Design review of a nanobody against a Caldicellulosiruptor cupin

The target was the Cupin 2 conserved barrel domain protein from Caldicellulosiruptor.

Target sequence: MPKRNIKEEPVMFGDPGFSSWGIAYYKKGQKNIVERHTHDCDEYYFVLEGKLKVTSEDKEYILEKGDMLWTKMGDFHEIVEALEDTTMFWLEGPLMGKRRKGHQYEL

Starting nanobody, numbered sequentially along the chain: EVQLVESGGGLVQAGESLRLSCAASGSISDALLLGWYRQPPGKQREGVAAILIFGVKIYAESVKGRFAISKANAKNTVYLQMNSLRPEDTAVYYCKVFVNLRQYWGQGTQVTVSS

Co-folded model of the target and the binder:
């Protein structure tokens, strides 16, 4: 199951060698946020606040505070809609030494 | 700014245990990630274990059942308990903290496991 409740499944076995990560903010009612795609790495979404509709392998999940989504390399996934103002922490990797274009952290 | 100091490394025989500590100069209670990473001789740095937000822990498959990550917020310290050590665990071990939207690394502590 790609959706997990952190209180029920607090331990994972994967690769903690994350290549990139960030914080995303979405407004209530924002739709088609991230279209259906796949990655050459694992990806993790953690909802810090709000409520987010996502898919993984074409199944819909609702993520709230205390929920996470773990999408494995090659899994199709999508962020469909922010059902509330949402703050999400995301991580992905490893990218086998490759880099993505885009922001890392800046002060 | 957060400074990180690892300690507890050393030379041990295969099958023995070590406990690593990473003392932070500031609060780690709001960290989004606290982790241990290692660089084996001649190889790239790889992830070992991390505590993520909400207390979620993730372990590399290679250390499953042998290593345990923990933290003590009151002491601003992250720990790695390493049991049943193997020669392939030989590496420099680094602590990483992601807090205040910034990534901080320690300088590393050497772990050598003799066969």
């Amino acid at each position: 199951m790609p959706k997990r409740n952190i209180k029920e499944e607090p331990v994972m076995f994967g690769d903690p060698g994350f290549s990139s990560w960030g914080i995303a903010y979405y407004k209530k009612g924002q739709k088609n946020i991230v279209e259906r795609h796949t990655h050459d790495c694992d990806e993790y979404y953690f909802v810090l606040e709000g409520k987010l509709k996502v898919t993984s392998e074409d199944k819909e999940y609702i993520l709230e505070k205390g929920d996470m989504l773990w999408t494995k390399m090659g899994d199709f996934h999508e962020i469909v809609e922010a059902l509330e103002d949402t703050t999400m922490f995301w991580l992905e990797g490893p990218l086998m030494g490759k880099r993505r274009k885009g922001h890392q952290y800046e002060l | 700014e957060v400074q990180l100091v690892e300690s507890g490394g050393g030379l041990v025989q295969a099958g023995e245990s070590l406990r690593l500590s990473c003392a932070a100069s500031g609060s780690i209670s709001d960290a989004l990630l606290l982790g241990w990473y290692r660089q084996p001789p001649g190889k790239q740095r790889e992830g070992v274990a991390a505590i993520l937000i909400f207390g979620v822990k993730i372990y590399a498959e290679s250390v499953k059942g042998r290593f345990a990550i923990s933290k003590a917020n009151a002491k601003n310290t992250v720990y790695l308990q390493m049991n049943s050590l193997r020669p392939e665990d030989t590496a420099v071990y680094y602590c990483k903290v992601f807090v205040n939207l910034r990534q901080y690394w320690g300088q590393g502590t050497q772990v050598t496991v003799s066969s």

Nothing was measured; all structures and outcomes here are computed predictions.

1. V56D/I58A/F98R rendered the binder far weaker in predicted binding than the starting design, which served as the reference. The candidate could not be placed reliably on the target. Binder V56 had packed against target I6 and F46, I58 against target M12, G14, P16, F18 and Y44, and F98 against target W21 and F89. Two new charges and a truncated side chain probably suited these largely nonpolar surfaces poorly.

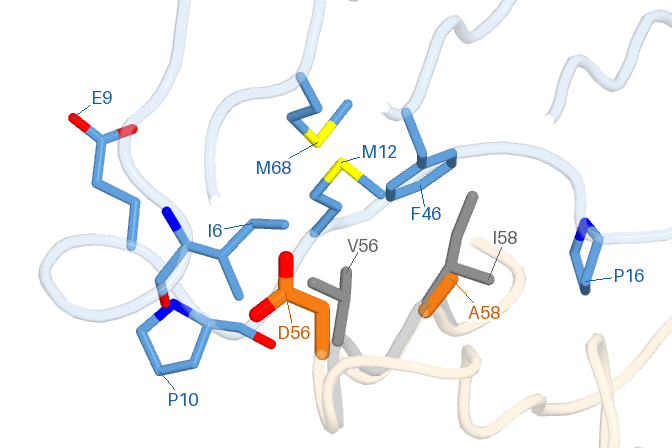
I58A and V56D overlaid on the reference pose near target I6, M12, P16 and F46, with old side chains gray, new ones orange and target residues blue. Each close-up shows one of several predicted models, with close polar atoms joined by dashes; the text goes by what most predictions agree on, which may be fewer bonds.

2. When F54I/V56P/Y59P was made, predicted recognition of the target deteriorated sharply, and no dependable pose emerged. In the binder's CDR2, F54 had rested against target I6, V47, L48 and G66, while Y59 had formed backbone hydrogen bonds with target M12 and G14. Proline lacks an amide hydrogen and restricts the backbone, so adding two may have disrupted this pairing.

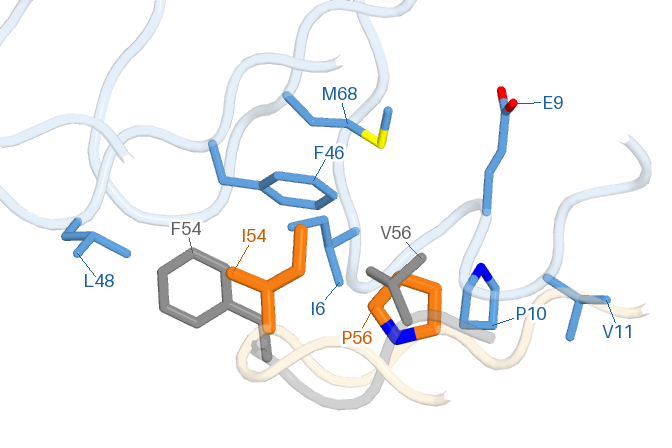
F54I and V56P overlaid on the reference pose near target I6, F46 and L48.

3. With K57M/I58R/F98M in place, modelled binding fell. Binder M57 lost the backbone hydrogen bonds to target P10 and M12, and R58 kept only target M12 from the isoleucine's broad footprint. Binder Y59 also left target V11, whereas M98 still met target W21 and F89. The damage thus appeared to center on CDR2, where a charge had replaced a well-packed hydrocarbon.

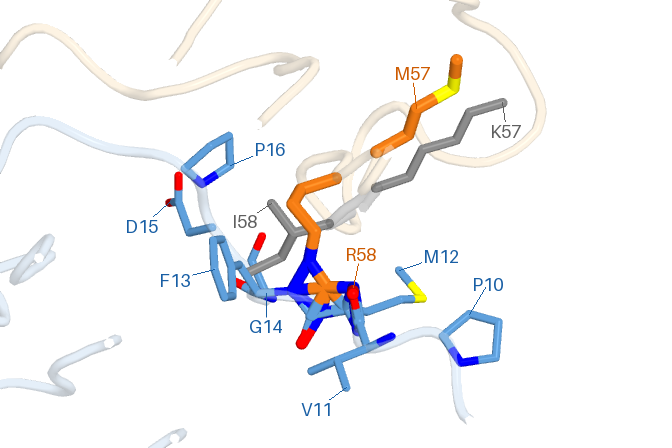
I58R and K57M beside target residues P10 through P16.

4. The L32M/I58R/F98V candidate was predicted to be much less able to bind, and its position on the target was uncertain. Binder L32 had touched target I23 and F89, sharing the latter with binder F98. Arginine at 58 was again suspect, and disturbing this second patch may have compounded the loss.

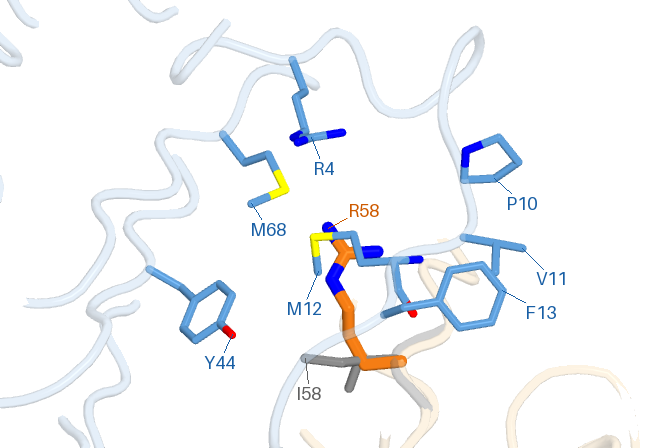
I58R overlaid on the reference pose near target M12, F13 and Y44.

5. F54S/K57L made the binder far less potent than the reference in predicted binding. No reliable complex was obtained. Serine is too small and polar to replace a phenyl ring against target I6 and L48, a plausible cause, although the leucine's effect could not be separated.

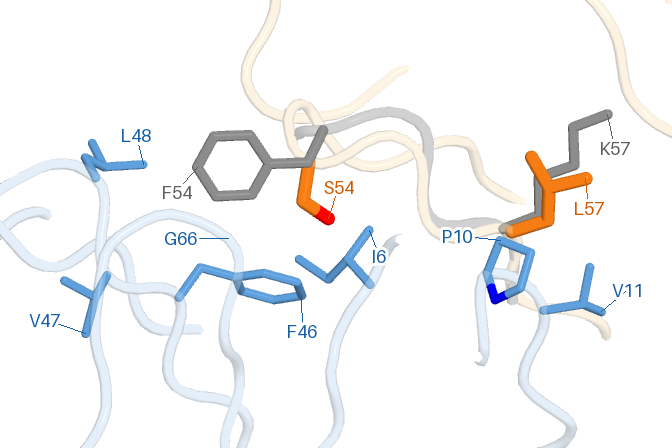
F54S and K57L overlaid on the reference pose near target I6, P10, V11 and L48.

6. Once F54Y/K57P was introduced, computed recognition deteriorated. Binder Y54 gained hydrogen bonds to the backbone of target V47 and G66 but stopped packing against target V47 and L48. Binder P57 kept the backbone bond to target M12 and lost the one to P10, as expected without an amide hydrogen. Binder V56 also lost target F46, and the new bonds apparently did not offset these costs.

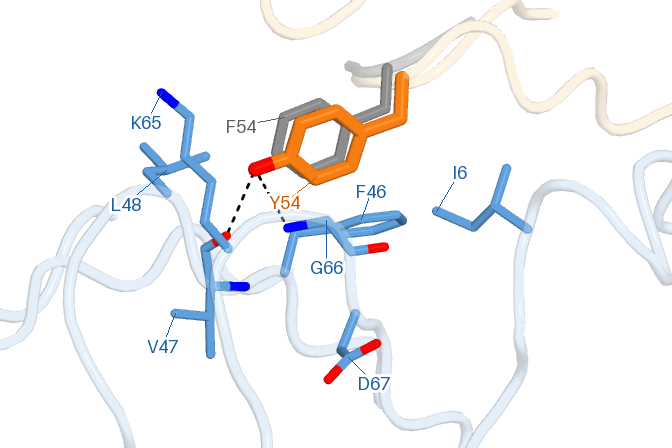
F54Y among target I6, V47, L48 and G66.

7. With F54H/F98Y, predicted binding fell steeply, leaving no trustworthy pose. Both substitutions kept an aromatic ring but added polarity, one beside target I6 and L48, the other beside target W21 and F89. This suggested that at least one site needed more than ring shape alone.

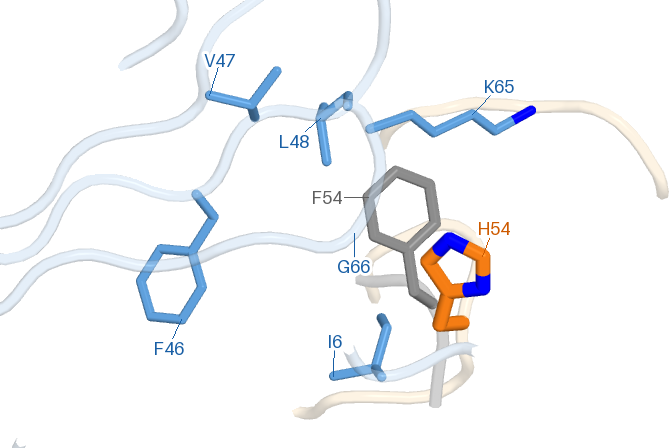
F54H near target I6, F46, L48 and G66.

8. The K57I/L101F/Q103D candidate was predicted to be far better able to bind and became the reference. Binder I57 retained the backbone bonds to target P10 and M12, and F101 met target I23 as leucine had. In CDR3, D103 added a hydrogen bond to target W21 while still packing against it; a carboxylate is a good acceptor for the indole NH. Binder K96 also reached target W21, and binder V56 reached target M68. Isoleucine may have steadied the extended backbone, but no single substitution could be credited.

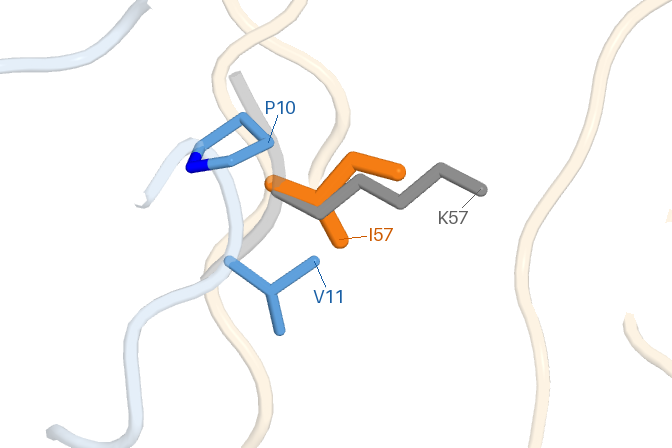
K57I beside target P10 and V11.

9. D30E/I57T left the binder weaker in predicted binding than the new reference. Binder position 30 made no lasting target contact with either side chain, and T57 kept both backbone bonds to target P10 and M12. The contacts therefore did not explain the loss. If position 57 was responsible, isoleucine's nonpolar character may have mattered, since threonine shares its beta branching.

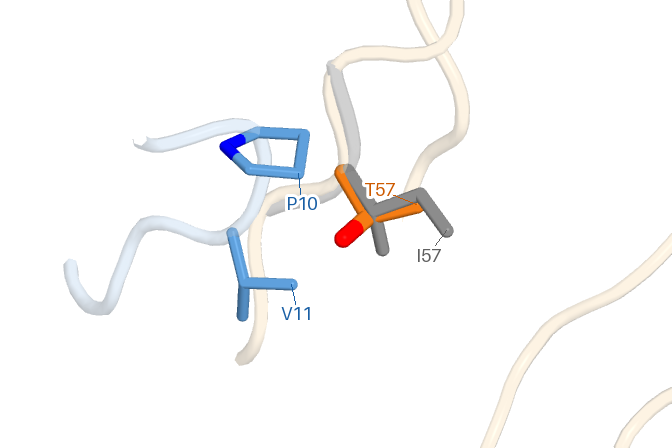
I57T beside target P10 and V11.

10. When F54Y/F101Y was made, modelled recognition deteriorated. The binder adopted a different pose, with Y54 against target K7, K65 and G66, away from target I6, F46, V47 and L48. Binder Y101 met target Y25 instead of I23. The added hydroxyls may have been poorly accommodated at the original nonpolar sites.

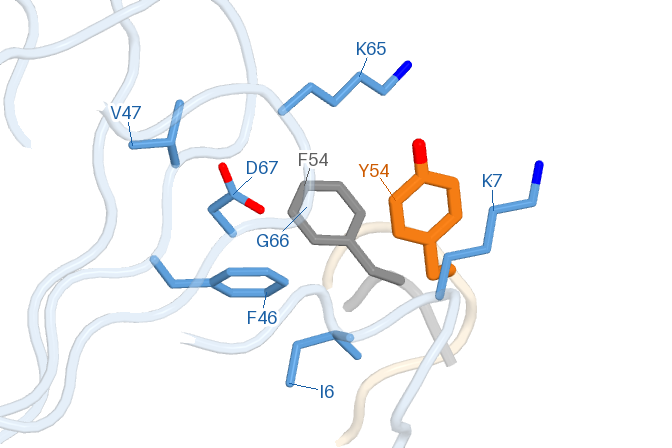
F54Y with target I6, K7, F46, K65 and G66.

11. With L32M/I57F in place, computed binding dropped greatly, and the binder had no well-defined placement. Flexible methionine may have fitted target I23 and F89 less well, or the bulky ring may have disturbed backbone pairing with target P10 and M12. There were no dependable new contacts to decide between these possibilities.

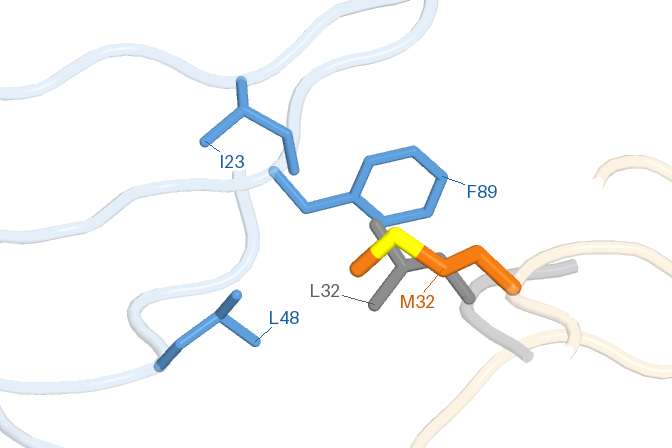
L32M near target I23, L48 and F89.

12. The F54L/Y59K candidate was expected to be much less able to bind. Binder L54 retained only target I6, giving up F46, V47, L48 and G66. Binder K59 preserved the backbone bonds to target M12 and G14 and the contact with F13, but lost V11. Backbone pairing seemed insufficient without the packing that the two aromatic rings had supplied.

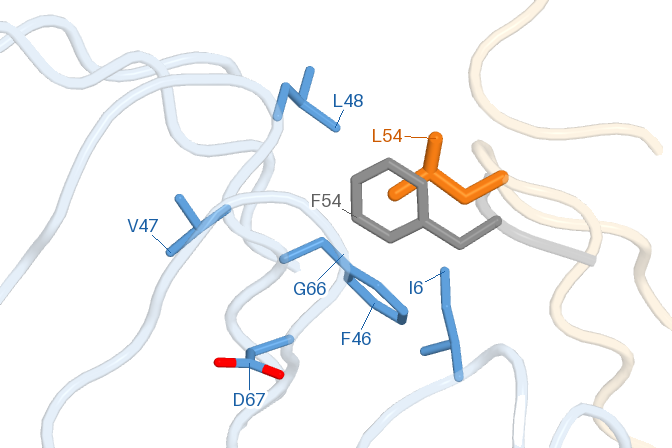
F54L among target I6, F46, V47, L48 and G66.

13. I53P/F101L rendered the binder more potent in predicted binding, and this candidate became the reference. Binder P53 kept target F46 and L48 and added F89, while L101, restored to its starting identity, still touched target I23. In CDR1, L32 gained target L48 and L33 gained target W21. Unlike positions 57 and 59, position 53 made no backbone bond to the target, so proline may have shaped the loop at little cost. Its contribution was not isolated.

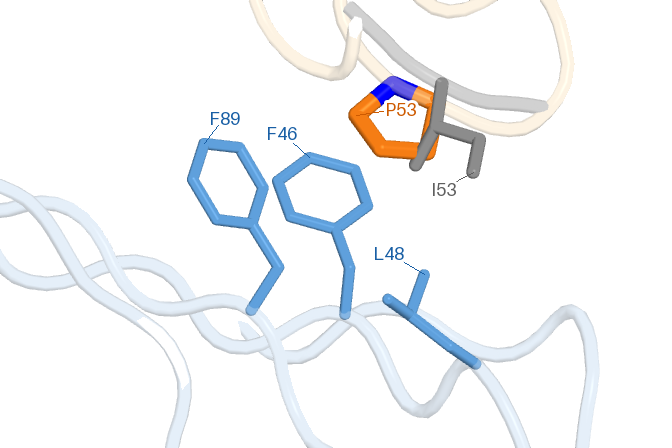
I53P beside target F46, L48 and F89.

14. When the reversions P53I/I57K were made, predicted recognition deteriorated greatly. Binder I53 lost target F89, and the new CDR1 contacts with target L48 and W21 disappeared, although binder K57 kept its backbone bonds. Only Q103D still distinguished this candidate from the start, so binder P53, I57 or both appeared important to the reference's advantage.

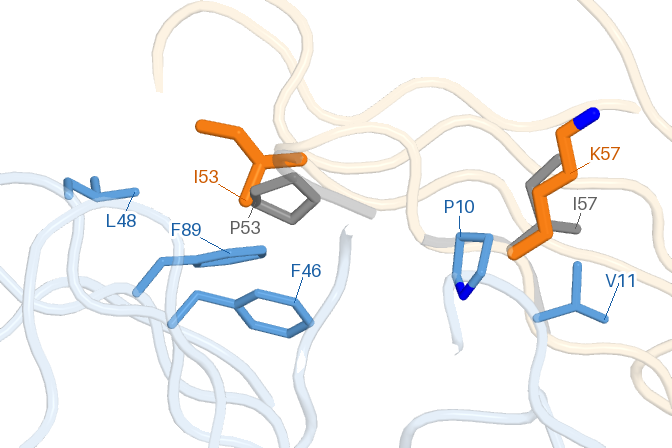
P53I and I57K with target P10, V11, F46, L48 and F89.

15. With F54L/V56I, modelled binding fell sharply. Binder I56 extended its reach to target P10 and M12, but L54 held only target I6 and G66, losing F46, V47 and L48. As in candidate 12, leucine covered less of this surface than phenylalanine, and the extra contacts nearby either failed to compensate or introduced crowding.

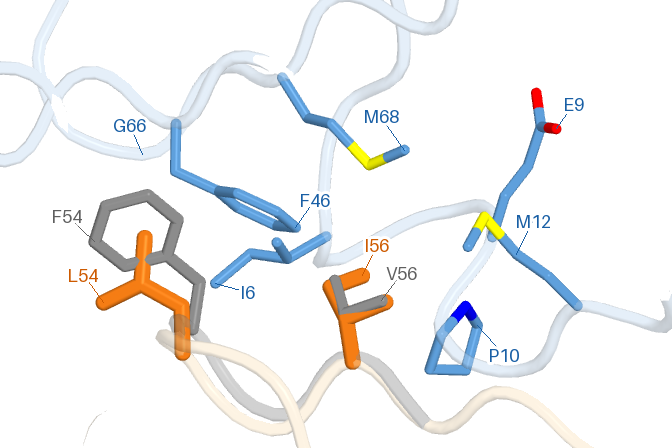
V56I and F54L near target I6, P10, M12, F46 and M68.

16. The A50P/L52F/Y59W candidate was predicted to be far less able to bind. Binder P50 packed against target F18, which alanine had only grazed, and F52 added target F89. However, the pose shifted, and W59 kept no steady contact, forfeiting the backbone bonds to target M12 and G14. Binder Y37 traded its hydrogen bond to target P16 for one to D15, and binder F54 lost target I6. The added bulk may have pushed CDR2 out of alignment.

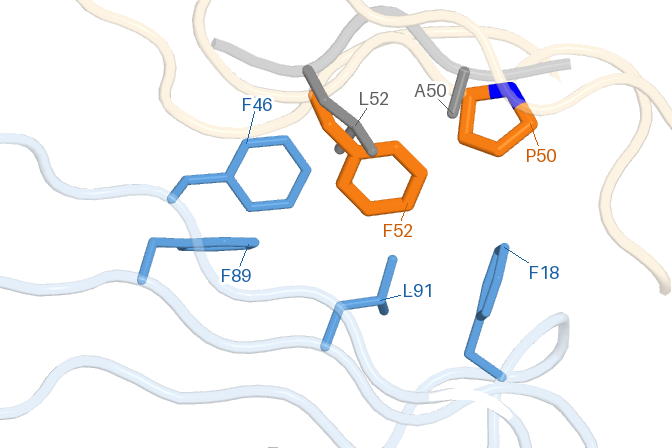
L52F and A50P near target F18, F46, F89 and L91, with the old binder overlaid on the new pose.

17. P53I/F54Y made the binder far weaker than the reference in predicted binding. The pose changed, with binder I53 exchanging target F89 for K65. Binder Y54 lay against target K7, K65 and G66, just as in candidate 10. That recurrence suggested that the hydroxyl disfavored the ring's original hydrophobic seat.

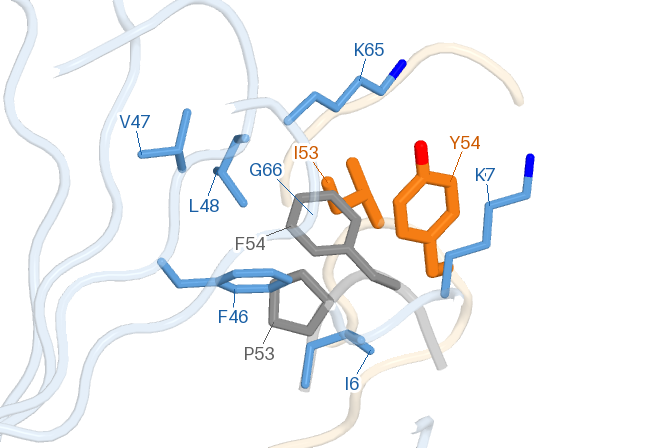
F54Y and P53I with target K7, F46, L48, K65 and G66.

Candidate 13 was the best design overall. It carried I53P/K57I/Q103D relative to the start, had a confidently modelled interface and was predicted to bind far better.

Final sequence: EVQLVESGGGLVQAGESLRLSCAASGSISDALLLGWYRQPPGKQREGVAAILPFGVIIYAESVKGRFAISKANAKNTVYLQMNSLRPEDTAVYYCKVFVNLRDYWGQGTQVTVSS

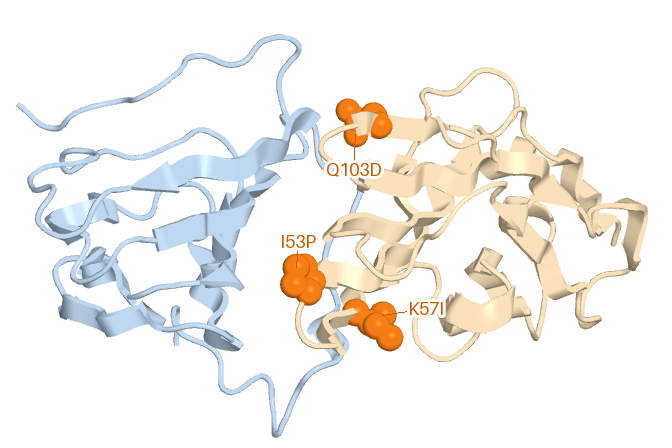
The final complex, with the target pale blue, the binder pale orange and the side chains from I53P/K57I/Q103D as orange spheres.

The predictions favored a largely hydrophobic interface led by CDR2 and aligned by backbone hydrogen bonds, from binder I57 to target P10 and M12 and from binder Y59 to target M12 and G14. Between them, binder I58 supplied nonpolar bulk against target M12, P16, F18 and Y44, while the ring of binder Y59 covered target V11 and F13. Binder L52, P53, F54 and V56 spread over the surface around target F46, with a compact proline preferred at 53 and an unsubstituted phenyl ring at 54. On the adjoining patch of target W21, I23 and F89, the predictions favored leucines at binder positions 32, 33 and 101, phenylalanine at 98 and a hydrogen-bond acceptor at 103.

They disfavored candidates that shrank F54 or made it more polar, replaced I58 with a small or charged residue, put proline at 57 or 59, or enlarged several CDR2 residues together. Because substitutions always came in groups, these preferences for individual positions remained inferences.